# Mutations in a minibinder against a BOP clade glycosyltransferase

The target was a glycosyltransferase from the BOP clade.

Target sequence: MASSQQPDKAKPHVLLIPFPAQGHVNPLIRLAKALHMRSFHVTFVHTEHNHRRLLRSRGPGVVEEVPGFRFETIPDGLPLAELDGIQDIWKLCEATRRTCPGHVRELVERLSRTHGIPPVTCVIADGAMGFVVHVAKEMGLPAYLFFTTSACGFLAYLNFDQLAKRGYVPFKGK

Starting binder sequence: GYTEEEEEAFDREESMLITIMAGMMDNPDGSFSPDDIDAFKATSDALRELREAAANGASDEEVARLAAKYFRLKKEFFDRFR

The two are predicted to dock like this:
Amino acid sequence: MASSQQPDKAKPHVLLIPFPAQGHVNPLIRLAKALHMRSFHVTFVHTEHNHRRLLRSRGPGVVEEVPGFRFETIPDGLPLAELDGIQDIWKLCEATRRTCPGHVRELVERLSRTHGIPPVTCVIADGAMGFVVHVAKEMGLPAYLFFTTSACGFLAYLNFDQLAKRGYVPFKGK
Amino acid sequence: GYTEEEEEAFDREESMLITIMAGMMDNPDGSFSPDDIDAFKATSDALRELREAAANGASDEEVARLAAKYFRLKKEFFDRFR
């Protein structure tokens, strides 16, 4: 009688890492739920500050787990005093870039040692969390960036790279 | 508070600024100048100030003043890159 313990038949496991601001978390949760409906094992990552903020504003149901859909938390490097305020996004971006790479690595390693959880097979990171691509590459994992912003913001992001390569300012009307 | 519609508008502006910031920080071939970074920070600070004022029930006159400040700084920031 065949058993389902064979690792070659484990579900793909997607780790999703948003930039921890409300307008970025909500779209990525919707993607995570869509992947789960498609039989992916999903781990969704909150930072500690954003997790606490969500629990206070929405209660524990905001992180309700079901089979194949987990939540994890990692430190973001910001002081606790910013829990109740609207965060300075530049400081938040600097803190996550400084603090999160090591914690992402540790999380992936811990998940690989956890019984009943298939190993992480790819990472989807917010476009503002681009450092995660480098961490995933070092660990031999495919990684993809997900951009939650308007077309205007996405075009600005792309054109800044082109500006560096071409010495050109292509962004019009904004 | 403010309405769900206002919340969504604030979230859209914030998401745009976060994505722009990510592009500024991820540019390996050309650091933005300190002046470019200062202009971005002034714009993001103005949005944060506007959002805080709206959330805390500031007068319509104060919210209008802060919105005008934000949109002016936003335009000035984008004009740096034409």

Every structure and every gain, loss or lack of change described here was computed, not measured.

## Arg82→Tyr

The binder's C-terminal Arg82 only grazed target Val169 and Pro170. Replacing it with tyrosine left predicted affinity essentially unchanged, and the starting design remained the baseline. Tyrosine found no steady partner, suggesting that this position contributed little.

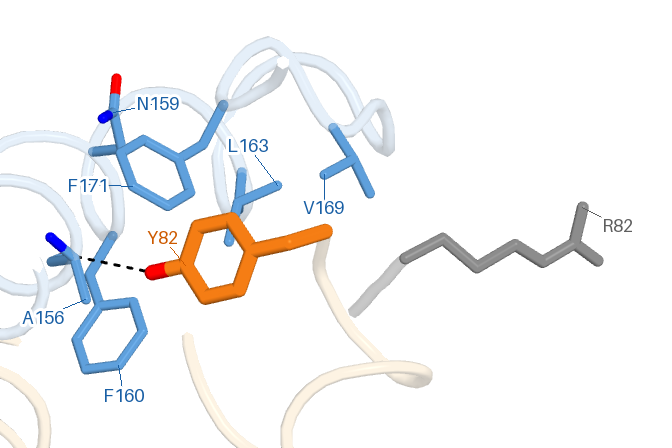
Arg82→Tyr near target Phe160, Val169 and Phe171, with the old side chain gray, the new one orange and target residues blue. These views use one predicted model apiece and draw its polar contacts as dashes; the text counts only contacts that most of the models share.

## Lys41→Tyr

Lys41, in binder helix 2, lay against target Trp90. With tyrosine there, predicted affinity was much lower. The variant could not be placed reliably on the target; perhaps a rigid ring fitted beside the indole less easily than lysine's flexible chain.

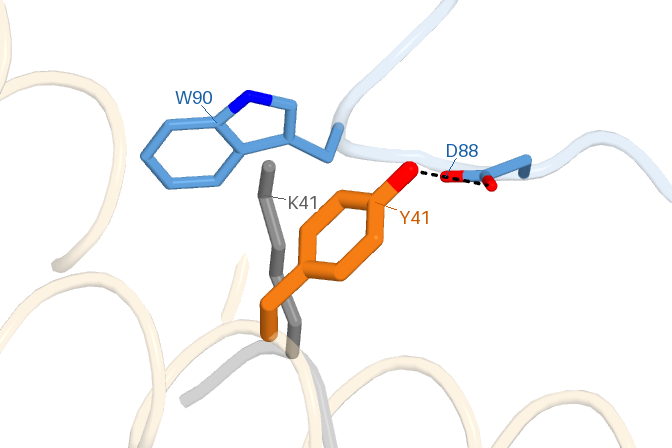
Lys41→Tyr beside target Asp88 and Trp90.

## Asp26→Pro

In binder helix 1, Asp26 formed a salt bridge with target Arg97 and a hydrogen bond to target Tyr157. Proline gave lower predicted affinity and no dependable binding geometry. Losing the carboxylate was a plausible cause, although proline may also have disturbed the helix.

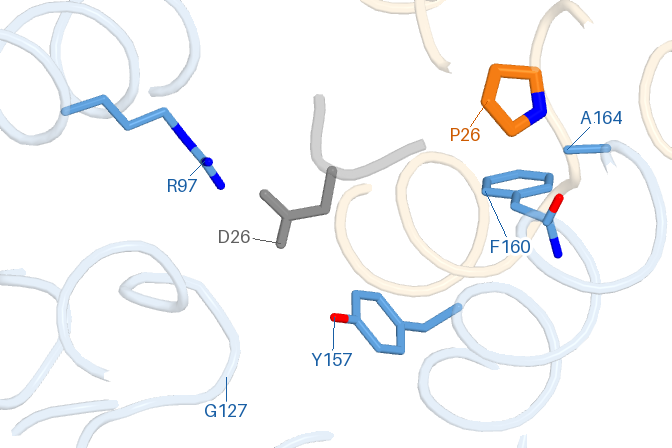
Asp26→Pro, superposed on the baseline pose, with target Arg97 and Tyr157.

## Asp11→Gly, Met16→Leu, Ile18→Met and Ala22→Pro

All four sites lay in binder helix 1. Asp11 hydrogen-bonded to target Gln22, Met16 brushed target Thr149, Ile18 packed against target Phe19, His24 and Ile89, and Ala22 met target Ala128 and Tyr157.

The combination had lower predicted affinity. Met18 kept the isoleucine's partners and added target Ala128, but Gly11, Leu16 and Pro22 made only glancing contacts. The binder shifted, losing its hydrogen bonds to target Gln22 and His24. Glycine and proline both destabilize helices and were likely suspects, though neither was tested alone.

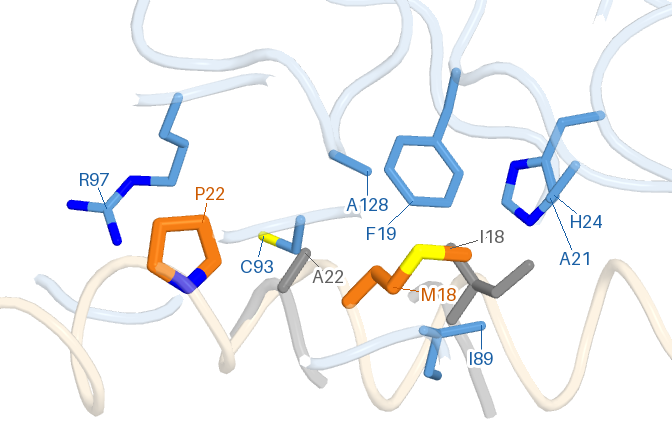
Ile18→Met and Ala22→Pro near target Phe19, His24, Ile89 and Ala128.

## Met16→His and Ile37→Trp

Met16 in binder helix 1 skimmed target Thr149 and Gly153, while Ile37 in helix 2 rested on target Trp90. Predicted affinity dropped far below the baseline when both were replaced. No reliable complex emerged, so crowding at target Trp90 was only a conjecture and the histidine's role remained unknown.

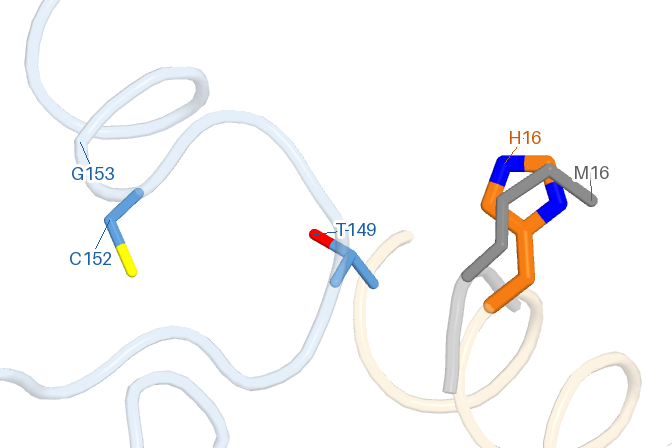
Met16→His near target Thr149, Cys152 and Gly153.

## Ser15→Ala and Phe40→Leu

Binder Ser15, in helix 1, hydrogen-bonded to target His24 and Thr148, and Phe40, in helix 2, covered target Ile89 and Trp90. The double mutation gave higher predicted affinity and became the baseline.

In a shifted pose, Ala15 packed against target His24 and hydrogen-bonded to it through the backbone, whereas Leu40 had no persistent target contact. Binder Glu7 and Thr19 also lost interactions. Alanine's helix preference may have helped, but the contacts did not clearly explain the gain.

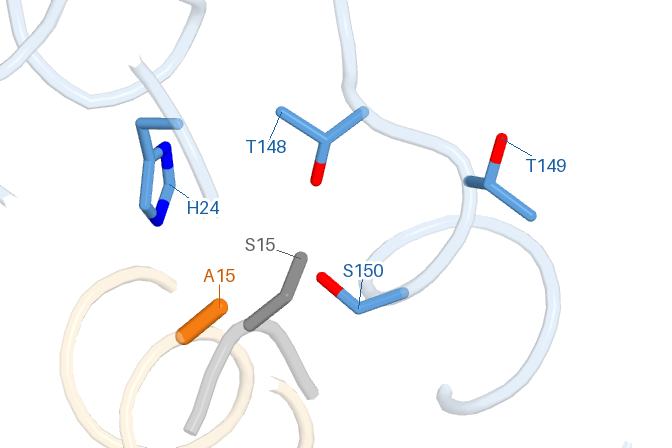
Ser15→Ala beside target His24 and Thr148.

## Phe78→Glu

Phe78, in binder helix 3, leaned on target Leu158. Glutamate made no appreciable difference to predicted affinity and was not adopted. It just reached target Asn159, and binder Ala15 lost its packing against target His24. The aromatic contact was apparently dispensable.

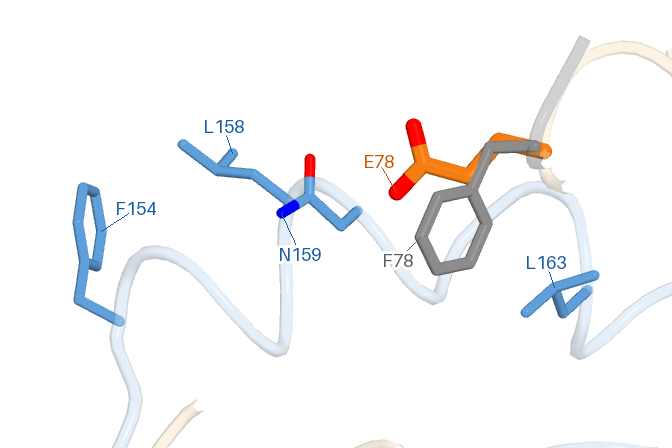
Phe78→Glu near target Leu158 and Asn159.

## Met21→Tyr and Ile37→Ser

Binder Met21 extended from helix 1 to target Ile89, Trp90 and Cys93, and Ile37 met the same tryptophan from helix 2. For this variant, predicted affinity was far lower, and its placement was uncertain. Tyrosine may have overfilled one site, or serine may have left the other poorly packed.

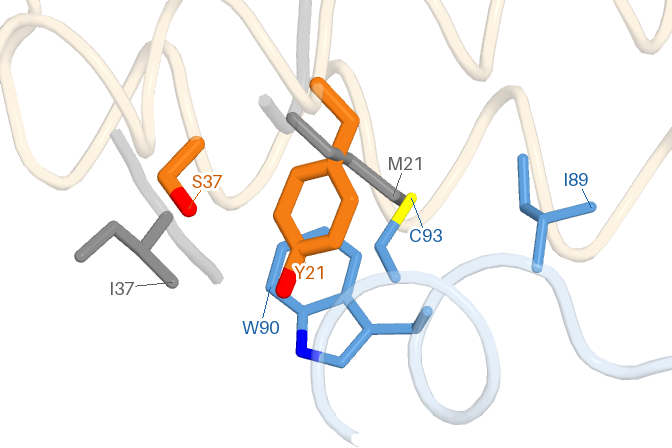
Met21→Tyr and Ile37→Ser around target Ile89, Trp90 and Cys93.

## Thr19→Asp

In the baseline, Thr19 of binder helix 1 made only faint contact with target His24, Ala151 and Tyr168. Aspartate produced much higher predicted affinity and was carried forward.

Asp19 hydrogen-bonded to target His24 and Thr149. The binder moved, giving up the contacts between Ala15 and target His24 but gaining a salt bridge from Glu7 to target Arg53. The short carboxylate probably suited these polar neighbours well enough to offset repulsion from target Asp126.

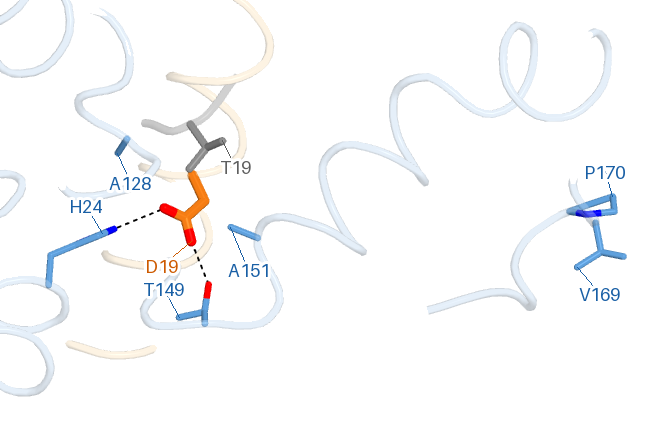
Thr19→Asp near target His24, Ala128 and Thr149.

## Met16→Tyr, Gly23→Phe, Leu40→Met and Phe71→Glu

None of these binder residues steadily touched the target: Met16 and Gly23 in helix 1, Leu40 in helix 2 or Phe71 in helix 3. Together the mutations yielded higher predicted affinity, and all four entered the baseline.

Phe23 packed against target Phe160 and Met40 against target Trp90, while Tyr16 grazed target Thr149 and Glu71 made no lasting contact. As the pose adjusted, target His24 regained binder Ala15 and lost its hydrogen bond to Asp19. Covering the aromatic surfaces plausibly helped, though no mutation could be credited individually.

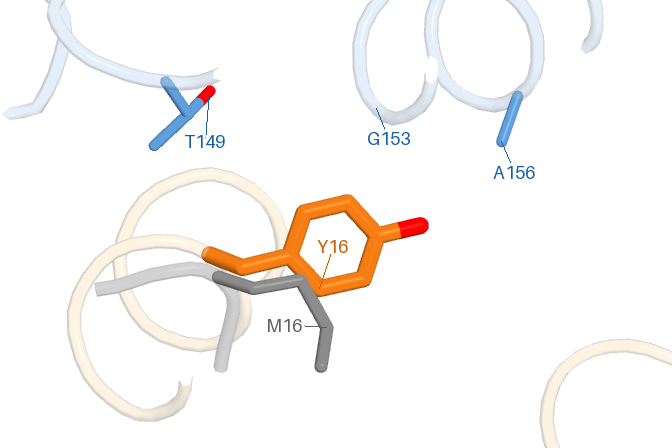
Met16→Tyr near target Thr149, Gly153 and Ala156.

## Glu7→Gln, Asp19→Lys, Asp26→Tyr and Glu52→Leu

In binder helix 1, Glu7 paired with target Arg53, Asp19 hydrogen-bonded to target Thr149, and Asp26 paired with target Arg97. Glu52, in helix 2, touched target Ile86. Replacing all four acids left predicted affinity much lower.

Gln7 disengaged, Lys19 packed against target His24, Tyr26 met target Gly130 and Phe131, and Leu52 stayed on target Ile86. The displaced binder also lost the salt bridges from Asp11 to target Arg53 and from Arg48 to target Asp88. The new packing apparently could not replace so much charge pairing.

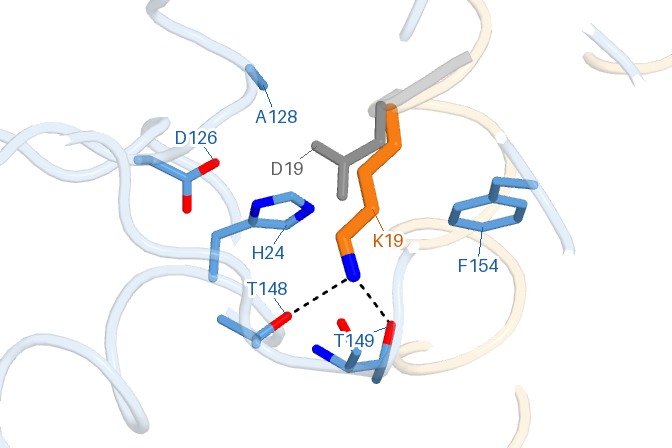
Asp19→Lys near target His24, Asp126 and Thr149.

## Arg51→Glu

Arg51, in binder helix 2, packed against target Ile86 and lay near the similarly charged target Arg53. Reversing its charge resulted in far lower predicted affinity, with no trustworthy pose. Simple charge pairing did not explain this. Arginine's long chain may have mattered for packing, or glutamate may have been repelled by neighbouring binder acids.

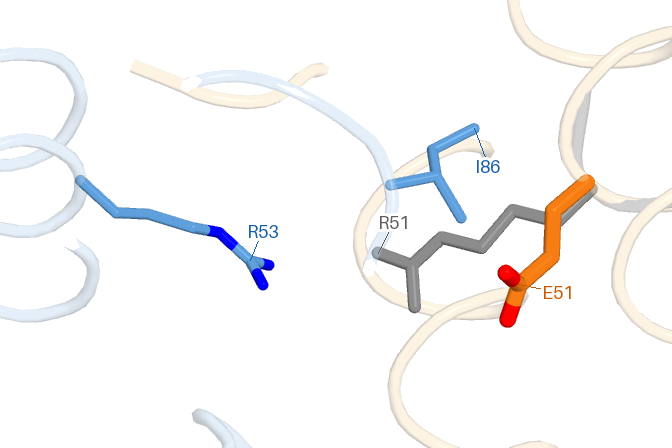
Arg51→Glu, superposed on the baseline pose, with target Arg53 and Ile86.

## Met21→Ala

Met21 of binder helix 1 still spanned target Ile89, Trp90 and Cys93. Predicted affinity was lower with alanine, which reached only the tryptophan. The salt bridges from binder Glu7 and Asp11 to target Arg53 also disappeared, suggesting that methionine both filled this hydrophobic site and steadied the helix against the target.

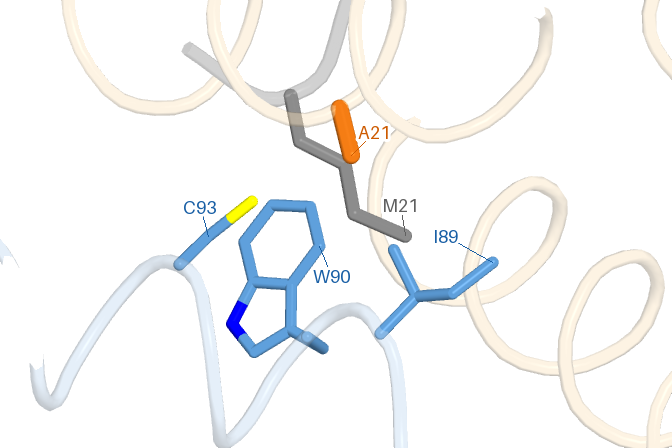
Met21→Ala facing target Ile89, Trp90 and Cys93.

## Ile37→Phe and Arg51→Glu

In binder helix 2, Ile37 contacted target Trp90, and Arg51 contacted target Ile86 near Arg53. This pair of mutations gave much lower predicted affinity and an unresolved binding mode. Because Arg51→Glu had done the same alone, the result said little about phenylalanine.

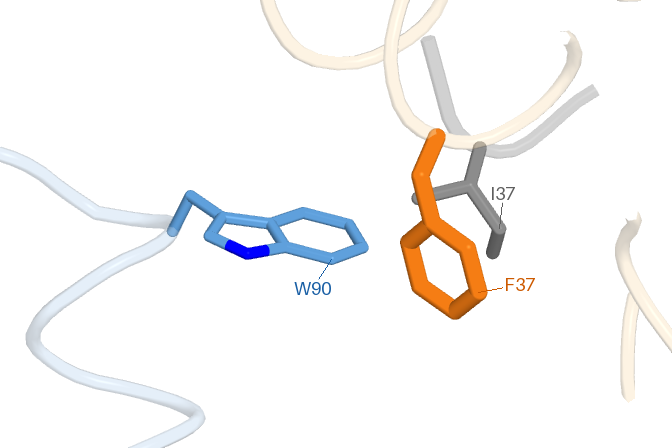
Ile37→Phe, superposed on the baseline pose, beside target Trp90.

## Asp11→Asn, Tyr16→Met, Asp19→Thr and Met40→Ile

In binder helix 1, Asp11 paired with target Arg53, Tyr16 brushed target Thr149, and Asp19 hydrogen-bonded to that threonine. Met40, in helix 2, lay on target Trp90. The variant's predicted affinity was far lower than the baseline's.

Ile40 kept the tryptophan contact, Thr19 packed against target Ala151, and Asn11 and Met16 touched the target only lightly. The pose moved, and both salt bridges to target Arg53 were lost. Reverting Asp19 probably contributed, given its earlier benefit in isolation.

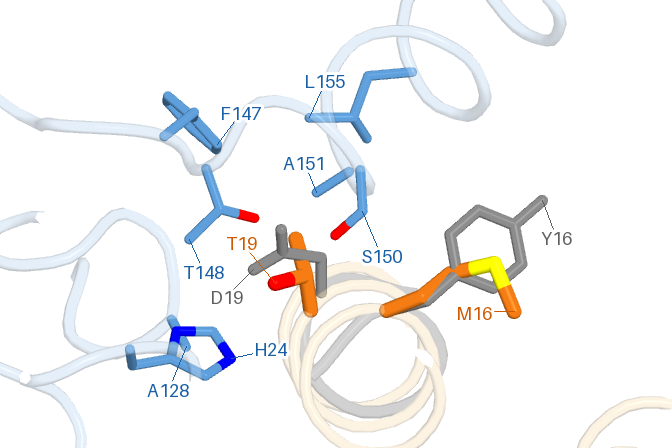
Asp19→Thr and Tyr16→Met near target His24, Ser150 and Ala151.

## The resulting design

The best design carried Ser15→Ala, Met16→Tyr, Thr19→Asp, Gly23→Phe, Phe40→Met and Phe71→Glu. Its interface was confidently modelled, and its predicted affinity was much higher than that of the starting design.

Final binder sequence: GYTEEEEEAFDREEAYLIDIMAFMMDNPDGSFSPDDIDAMKATSDALRELREAAANGASDEEVARLAAKYERLKKEFFDRFR

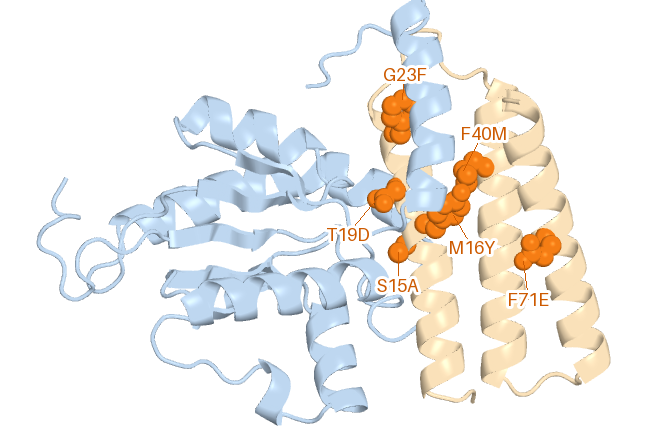
The final complex, with the target pale blue, the binder pale orange and side chains differing from the start as orange spheres.

## What the predictions favored

The predictions favored hydrophobic packing around target Ile89, Trp90 and Cys93, supplied by binder Ile18, Met21, Met25, Ile37, Met40 and the chain of Lys41. Of these, Met21 and Lys41 had support from single mutations. Phe23 against target Phe160 and a small Ala15 against target His24 belonged to favorable combinations.

Among polar contacts, the clearest preference was for binder Asp19 beside target Thr149 and His24. The best design also set acids at binder positions 7 and 11 against target Arg53, Asp26 against target Arg97, and Arg48 against target Asp88. Binder positions 78 and 82 tolerated the changes tried.

The predictions argued against alanine at binder position 21, tyrosine at 41, glutamate at 51, proline within helix 1, and stripping acids from that helix. Every replacement of binder Ile37 also accompanied lower predicted affinity, although none was tested alone.